The binder covered a surface of helices and loops, bearing both nonpolar and charged side chains, on a putative XRE-family transcriptional regulator from Actinomycetes. Nothing was measured in the laboratory; every structure and effect was computed.

Target sequence: MADSDGGMPDLAERLDHLFRTVPRPGGRGLWSNEQASVELARQGTPMSAAYLSQLRNGKRDNPSARHLNALASLFAVPISYFFDSDTADKINNDLRLLSAIRDSDVQAIALRAHGLSPDGLASVKGIIDHIRKVEQLPDEGDPTDDVDQDPPSRPE

Starting sequence of the 90-residue minibinder: SDDEGDSEESRERRRLRAEGVARFDEISNDPNSSFEDLLLFIAAHVALVGDDEALDFFIVRFRLQRRISDGDEEAEEQLERLKEDYLALN

The starting design had no reliably predicted placement on the target. Each mutant was compared with its parent, the best design up to that point. All mutations were in the binder.

Arginine in place of His45, in helix 2, was predicted to disfavor binding. Neither design docked convincingly, so no contact could explain the effect, and the mutation was dropped.

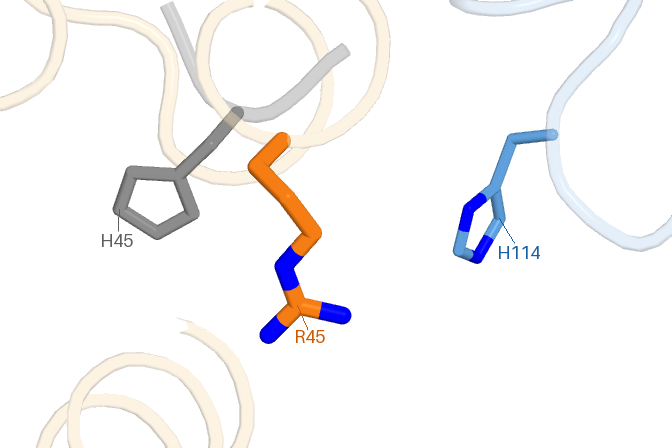
Arginine in place of His45 near target His114, with the old side chain gray, the new one orange and target residues blue. The close-ups each come from a single predicted structure, whose polar contacts are dashed; the text follows the consensus of the predictions, so the two can differ.

The mutant with glutamine in place of Phe35, histidine in place of Glu36 and arginine in place of Leu40 was a weaker predicted binder than the parent. It gave up two nonpolar side chains on helix 2, but its placement remained uncertain and the cause unknown. It was discarded.

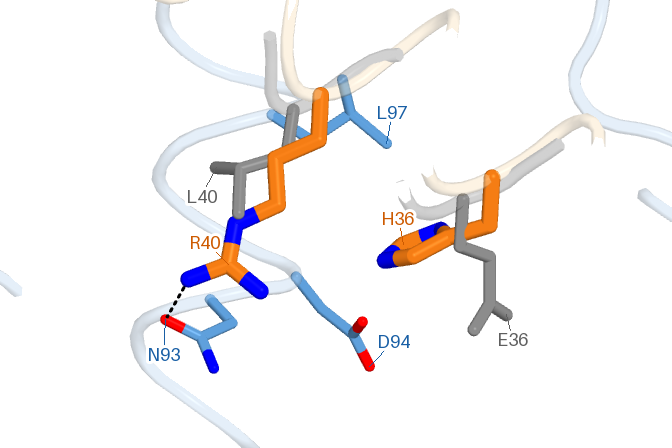
Arginine and histidine in place of Leu40 and Glu36, with target Asn93, Asp94 and Leu97, the old binder overlaid on the new pose.

With phenylalanine in place of Ala43, also in helix 2, predicted affinity declined. Again there was no dependable pose to interpret, and the starting design remained the parent.

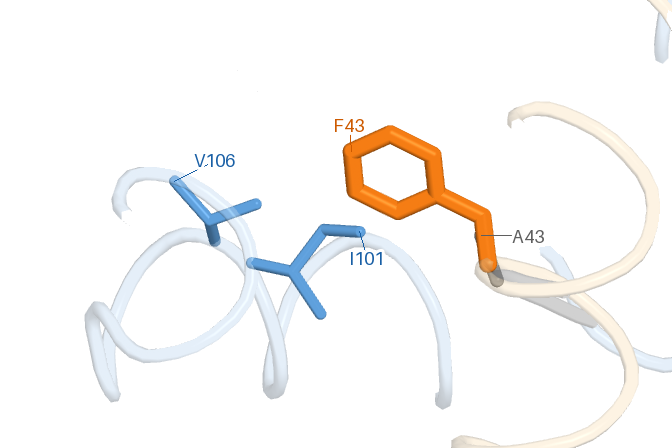
Phenylalanine in place of Ala43, with target Ile101 and Val106, the old binder overlaid on the new pose.

Leucine in place of Ile68, in helix 3, was predicted to favor binding strongly. The binder now settled on the target, although Leu68 made no consistent contact with it. Leucine suits a helix better than isoleucine, which branches next to the backbone, so the effect may have come through the binder's own fold. This mutant became the parent.

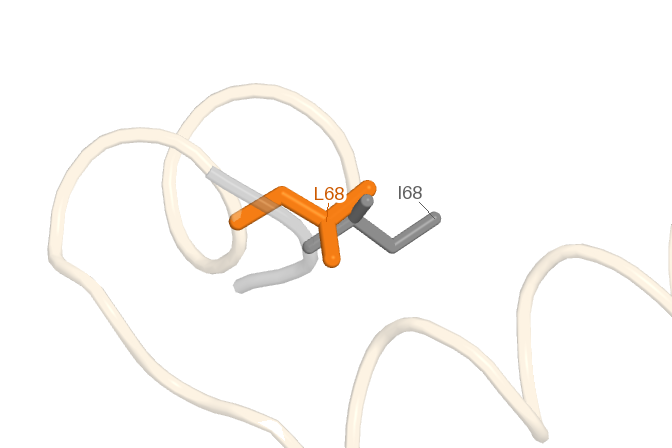
Leucine in place of Ile68, with no target residue close enough to draw.

The mutant with phenylalanine in place of Asn29, in helix 1, was a much weaker predicted binder and was discarded. Neither side chain held a contact with the target, leaving the loss unexplained.

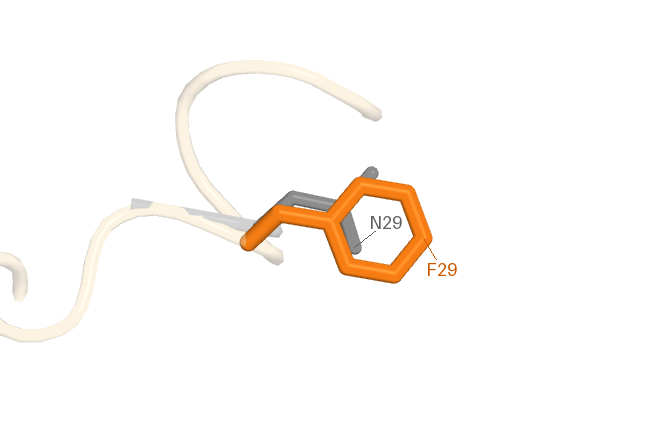
Phenylalanine in place of Asn29, with no target residue close enough to draw.

With histidine in place of Arg66, in helix 3, predicted affinity fell. Arg66 had sat near the like charge of target Lys90, whereas histidine rested against target Pro78 and Ile91. However, binder Glu53 and Asp56 both lost touch with target Gly27, which may have outweighed the relief from repulsion. The parent was retained.

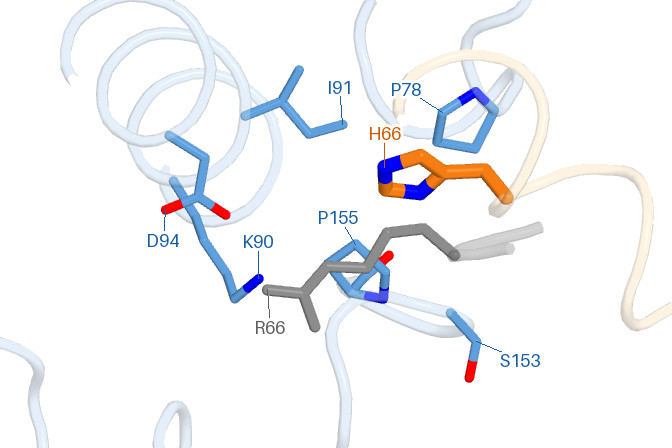
Histidine in place of Arg66, with target Pro78, Lys90, Ile91 and Asp94.

Phenylalanine in place of Ala43, now tested alongside Leu68, was predicted to disfavor binding strongly. Alanine had fitted against target Ile101, and with the ring present the binder no longer docked reliably. The site probably lacked room for it, and alanine stayed.

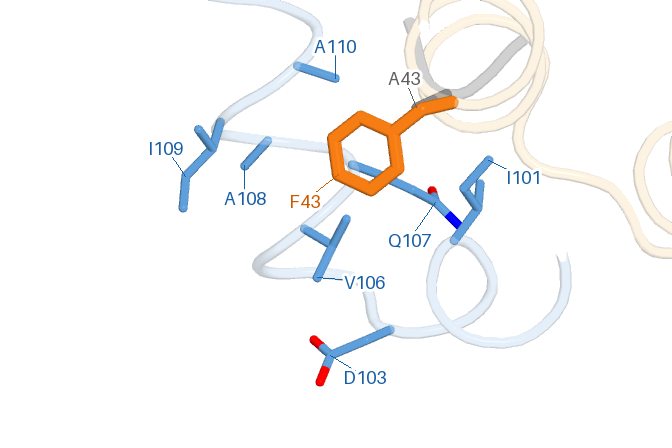
Phenylalanine in place of Ala43, overlaid on the parent's pose, with target Ile101, Val106, Gln107 and Ala110.

The mutant with leucine in place of Ile59, in helix 3, was a far weaker predicted binder and was rejected. Isoleucine had lain against target Pro23, while leucine left the pose uncertain. Since the two are isomers, side-chain shape appeared to matter here.

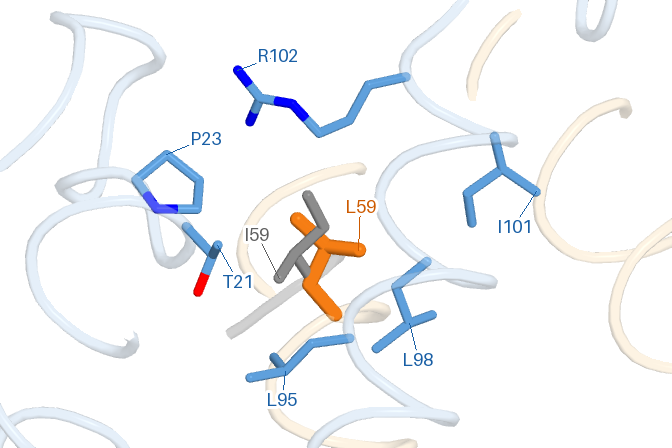
Leucine in place of Ile59, with target Pro23, Leu95, Leu98 and Ile101.

With tryptophan in place of Asp52, isoleucine in place of Arg63 and serine in place of Arg66, all in helix 3, predicted affinity improved. Trp52 lay against target Arg102, which aspartate had only grazed. Arg63 had touched target Ala76, Ile91 and Leu95; isoleucine met Val22, Ala76, Val77 and Leu95, a nonpolar patch that plausibly suited it better than a charged residue. Ser66 removed the like charge near target Lys90 and just brushed Pro78. Binder Arg67 also gained a hydrogen bond to the backbone of target Ala76 and a contact with Pro78. No single mutation could be credited, and all three were carried forward.

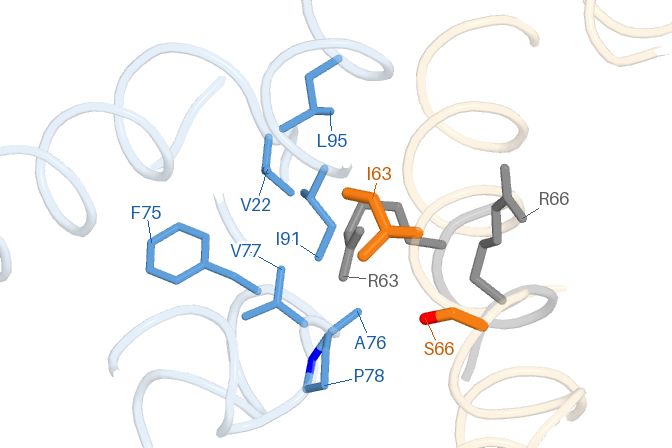
Isoleucine and serine in place of Arg63 and Arg66, with target Val22, Ala76, Val77, Pro78 and Leu95.

Together, leucine in place of Phe35, threonine in place of Ser66 and lysine in place of Arg67 were predicted to disfavor binding strongly. Phe35 had covered target Asp94 and Leu97, but the smaller leucine only skimmed Leu97 and Glu140. Thr66 reached target Ile91. Lys67 touched target Val77 and Pro78 without arginine's bond to Ala76, and binder Gln78 lost its bond to the backbone of target Ser73. Reduced packing and hydrogen bonding could both have contributed, and the set was dropped.

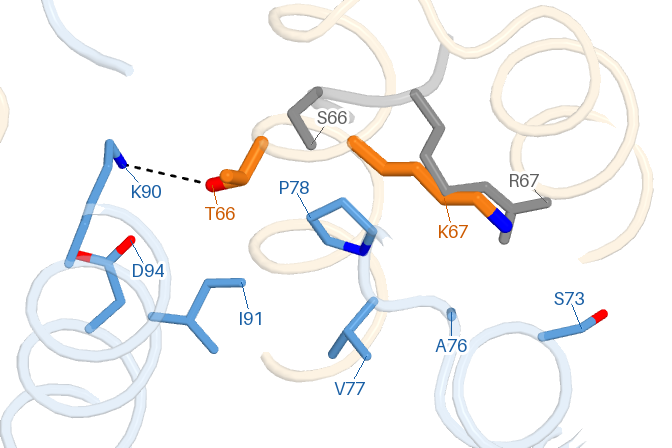
Lysine and threonine in place of Arg67 and Ser66, with target Ser73, Ala76, Val77, Pro78 and Ile91.

The mutant with phenylalanine in place of Glu36, methionine in place of Leu40 and valine in place of Leu55 was a much weaker predicted binder. Phe36 lay on target Lys125 and Ile128, where glutamate had hardly reached Lys125. Met40 kept target Ala110 but exchanged Leu121 for Ile109, and Val55 retained target Ile101 and Arg102. Binder Phe35, Leu39 and Glu74 each lost a contact, suggesting a disturbed fit despite a new hydrogen bond from binder Ser66 to target Lys90. None of the mutations was kept.

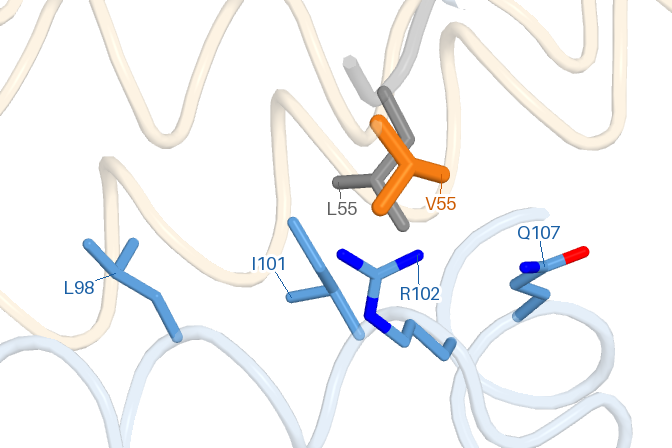
Valine in place of Leu55, with target Leu98, Ile101, Arg102 and Gln107.

With arginine in place of Leu55, in helix 3, predicted affinity fell steeply. Leucine had nestled against target Ile101 and Arg102, whereas the mutant had no reliable pose. A positive charge beside a nonpolar residue and another arginine was probably unfavorable, and leucine stayed.

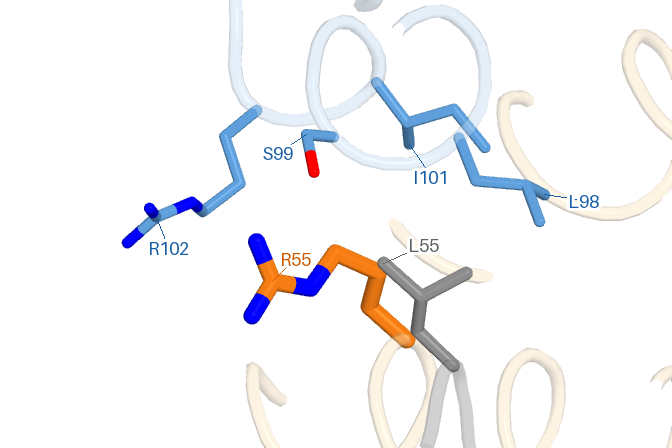
Arginine in place of Leu55, with target Leu98, Ile101 and Arg102.

Tyrosine in place of Phe62, in helix 3, was predicted to favor binding. The ring kept its contacts with target Asp94 and Leu98, and the added hydroxyl formed a hydrogen bond to Asp94. That bond, gained without loss of packing, was the likely cause. This mutant became the parent.

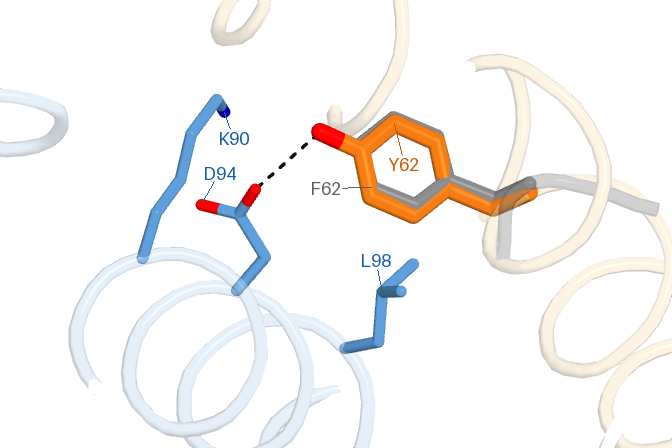
Tyrosine in place of Phe62, with target Lys90, Asp94 and Leu98.

The mutant with leucine in place of Asp37, glutamate in place of Asp56 and glutamine in place of Leu89 was a far weaker predicted binder and no longer docked dependably. Asp37 had formed a salt bridge with target Lys125. Asp56 had formed another with target Arg102 while touching Pro23 and Gly27, and Leu89, in a loop, had no lasting target contact. Removing one acid and lengthening the other may have upset both bridges. The parent was retained.

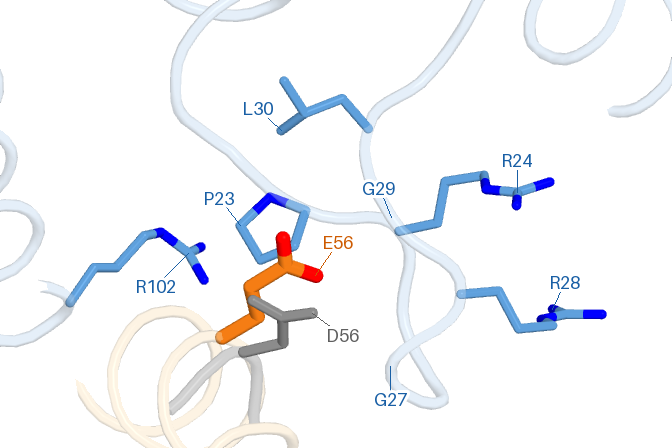
Glutamate in place of Asp56, overlaid on the parent's pose, with target Pro23, Gly27 and Arg102.

With glutamate in place of Asp72, in a binder loop, predicted affinity declined. Aspartate had made no stable target contact, and glutamate only grazed target Pro78. Binder Arg67 lost its hydrogen bond to target Ala76, and binder Glu74 and Gln78 lost theirs to target Ser73. Asp72 may have helped position these neighbors, and it was kept.

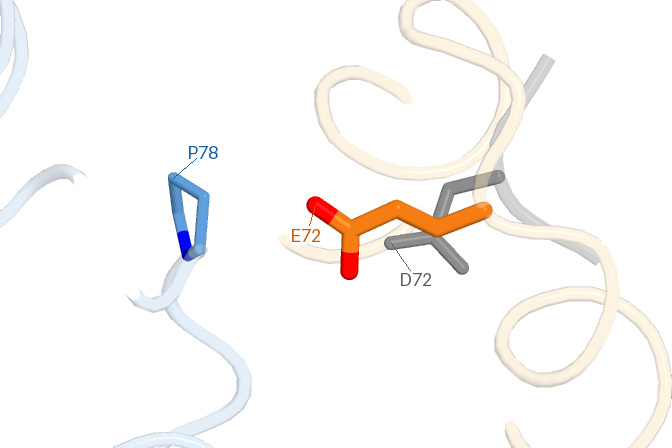
Glutamate in place of Asp72, with target Pro78.

Together, isoleucine in place of Leu39, alanine in place of Leu55 and methionine in place of Leu64 were predicted to disfavor binding. Ile39 kept target Leu98 but lost Leu97, Ala55 kept target Ile101 but lost Arg102, and Met64 touched target Ala76 as leucine had. Binder Ile59 gained target Ile101, but Arg67 lost its backbone hydrogen bond. The losses apparently dominated, and the set was dropped.

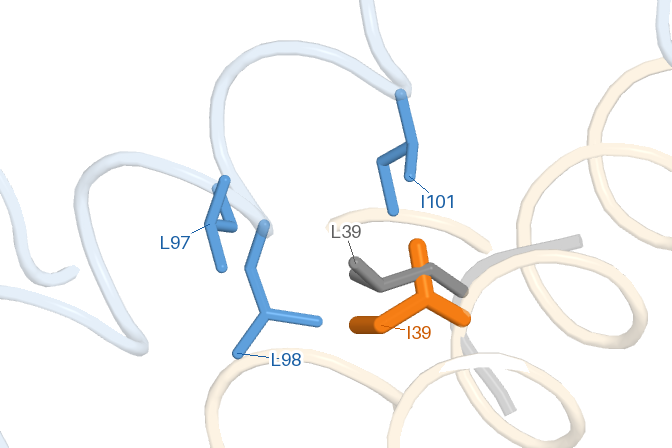
Isoleucine in place of Leu39, with target Leu97, Leu98 and Ile101.

The mutant with leucine in place of Ala43 was a much weaker predicted binder and was rejected. Leucine reached target Val106 and Ala110 as well as Ile101, but binder Leu40 lost target Ala110 and Leu121. As with phenylalanine, the extra bulk probably kept helix 2 from seating closely.

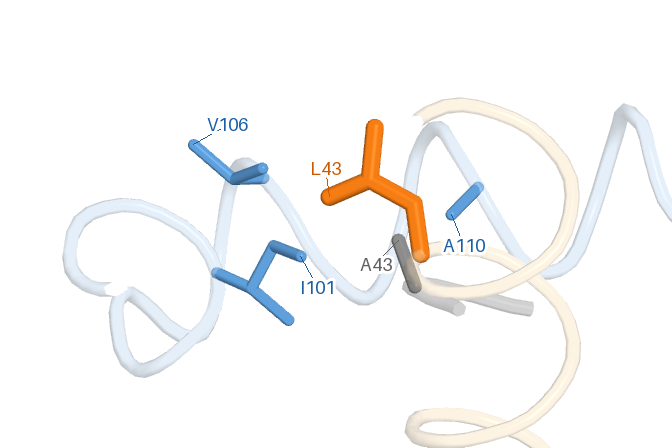
Leucine in place of Ala43, with target Ile101, Val106 and Ala110.

With valine in place of Glu36, phenylalanine in place of Leu39 and valine in place of Ile63, predicted affinity was essentially unchanged. Val36 gave up a marginal contact with target Lys125, Phe39 added target Ile101 to Leu97 and Leu98, and Val63 lost target Val22 but kept the rest of its patch. Binder Phe35 and Val46 gained target Leu98 and Ile101, respectively. Gains and losses may have canceled, and the parent was retained.

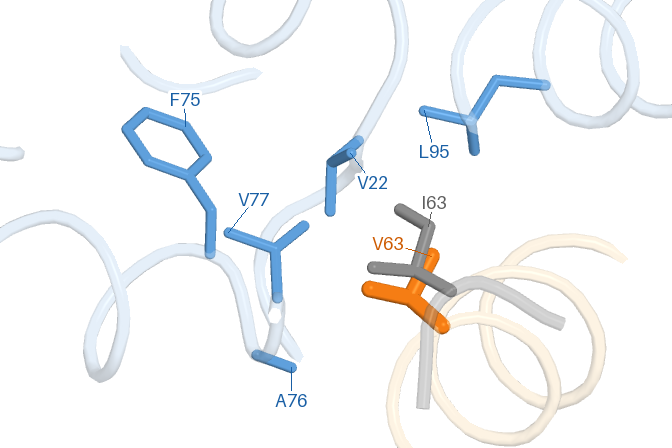
Valine in place of Ile63, with target Val22, Ala76, Val77 and Leu95.

The best design carried Trp52, Tyr62, Ile63, Ser66 and Leu68. Its interface was confidently modeled, and its predicted binding far exceeded that of the start.

Final sequence: SDDEGDSEESRERRRLRAEGVARFDEISNDPNSSFEDLLLFIAAHVALVGDWEALDFFIVRYILQSRLSDGDEEAEEQLERLKEDYLALN

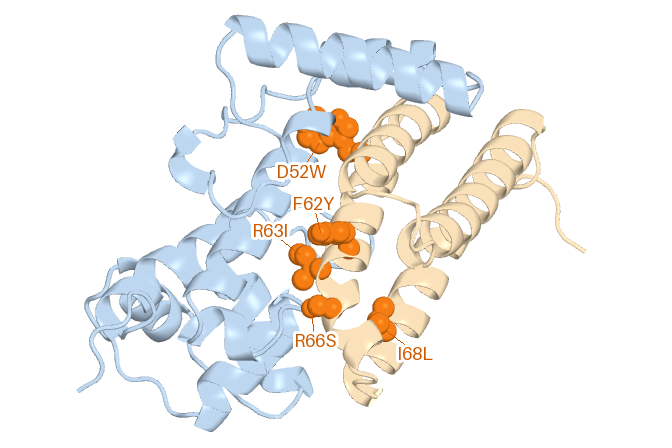
The final complex, with the target pale blue, the binder pale orange and side chains that differ from the start as orange spheres.

The predictions favored nonpolar side chains from binder helices 2 and 3 at the center of this surface. Binder Phe35 and Leu39 covered target Leu97, Leu40 met target Ala110 and Leu121, Leu55 met target Ile101, Ile59 met target Pro23, and Ile63 occupied the patch around target Val77 and Leu95. Binder position 43 favored a small residue, and position 68 favored leucine, apparently indirectly.

Around that center, the favored design paired binder Asp37 and Asp56 with target Lys125 and Arg102. Its Tyr62 hydrogen-bonded to target Asp94, its Arg67 to the backbone of target Ala76, and its Glu74 and Gln78 to target Ser73. The predictions argued against bulk at binder position 43, positive charge at 55, leucine at 59, and mutations that disturbed these polar contacts, even from a neighboring loop.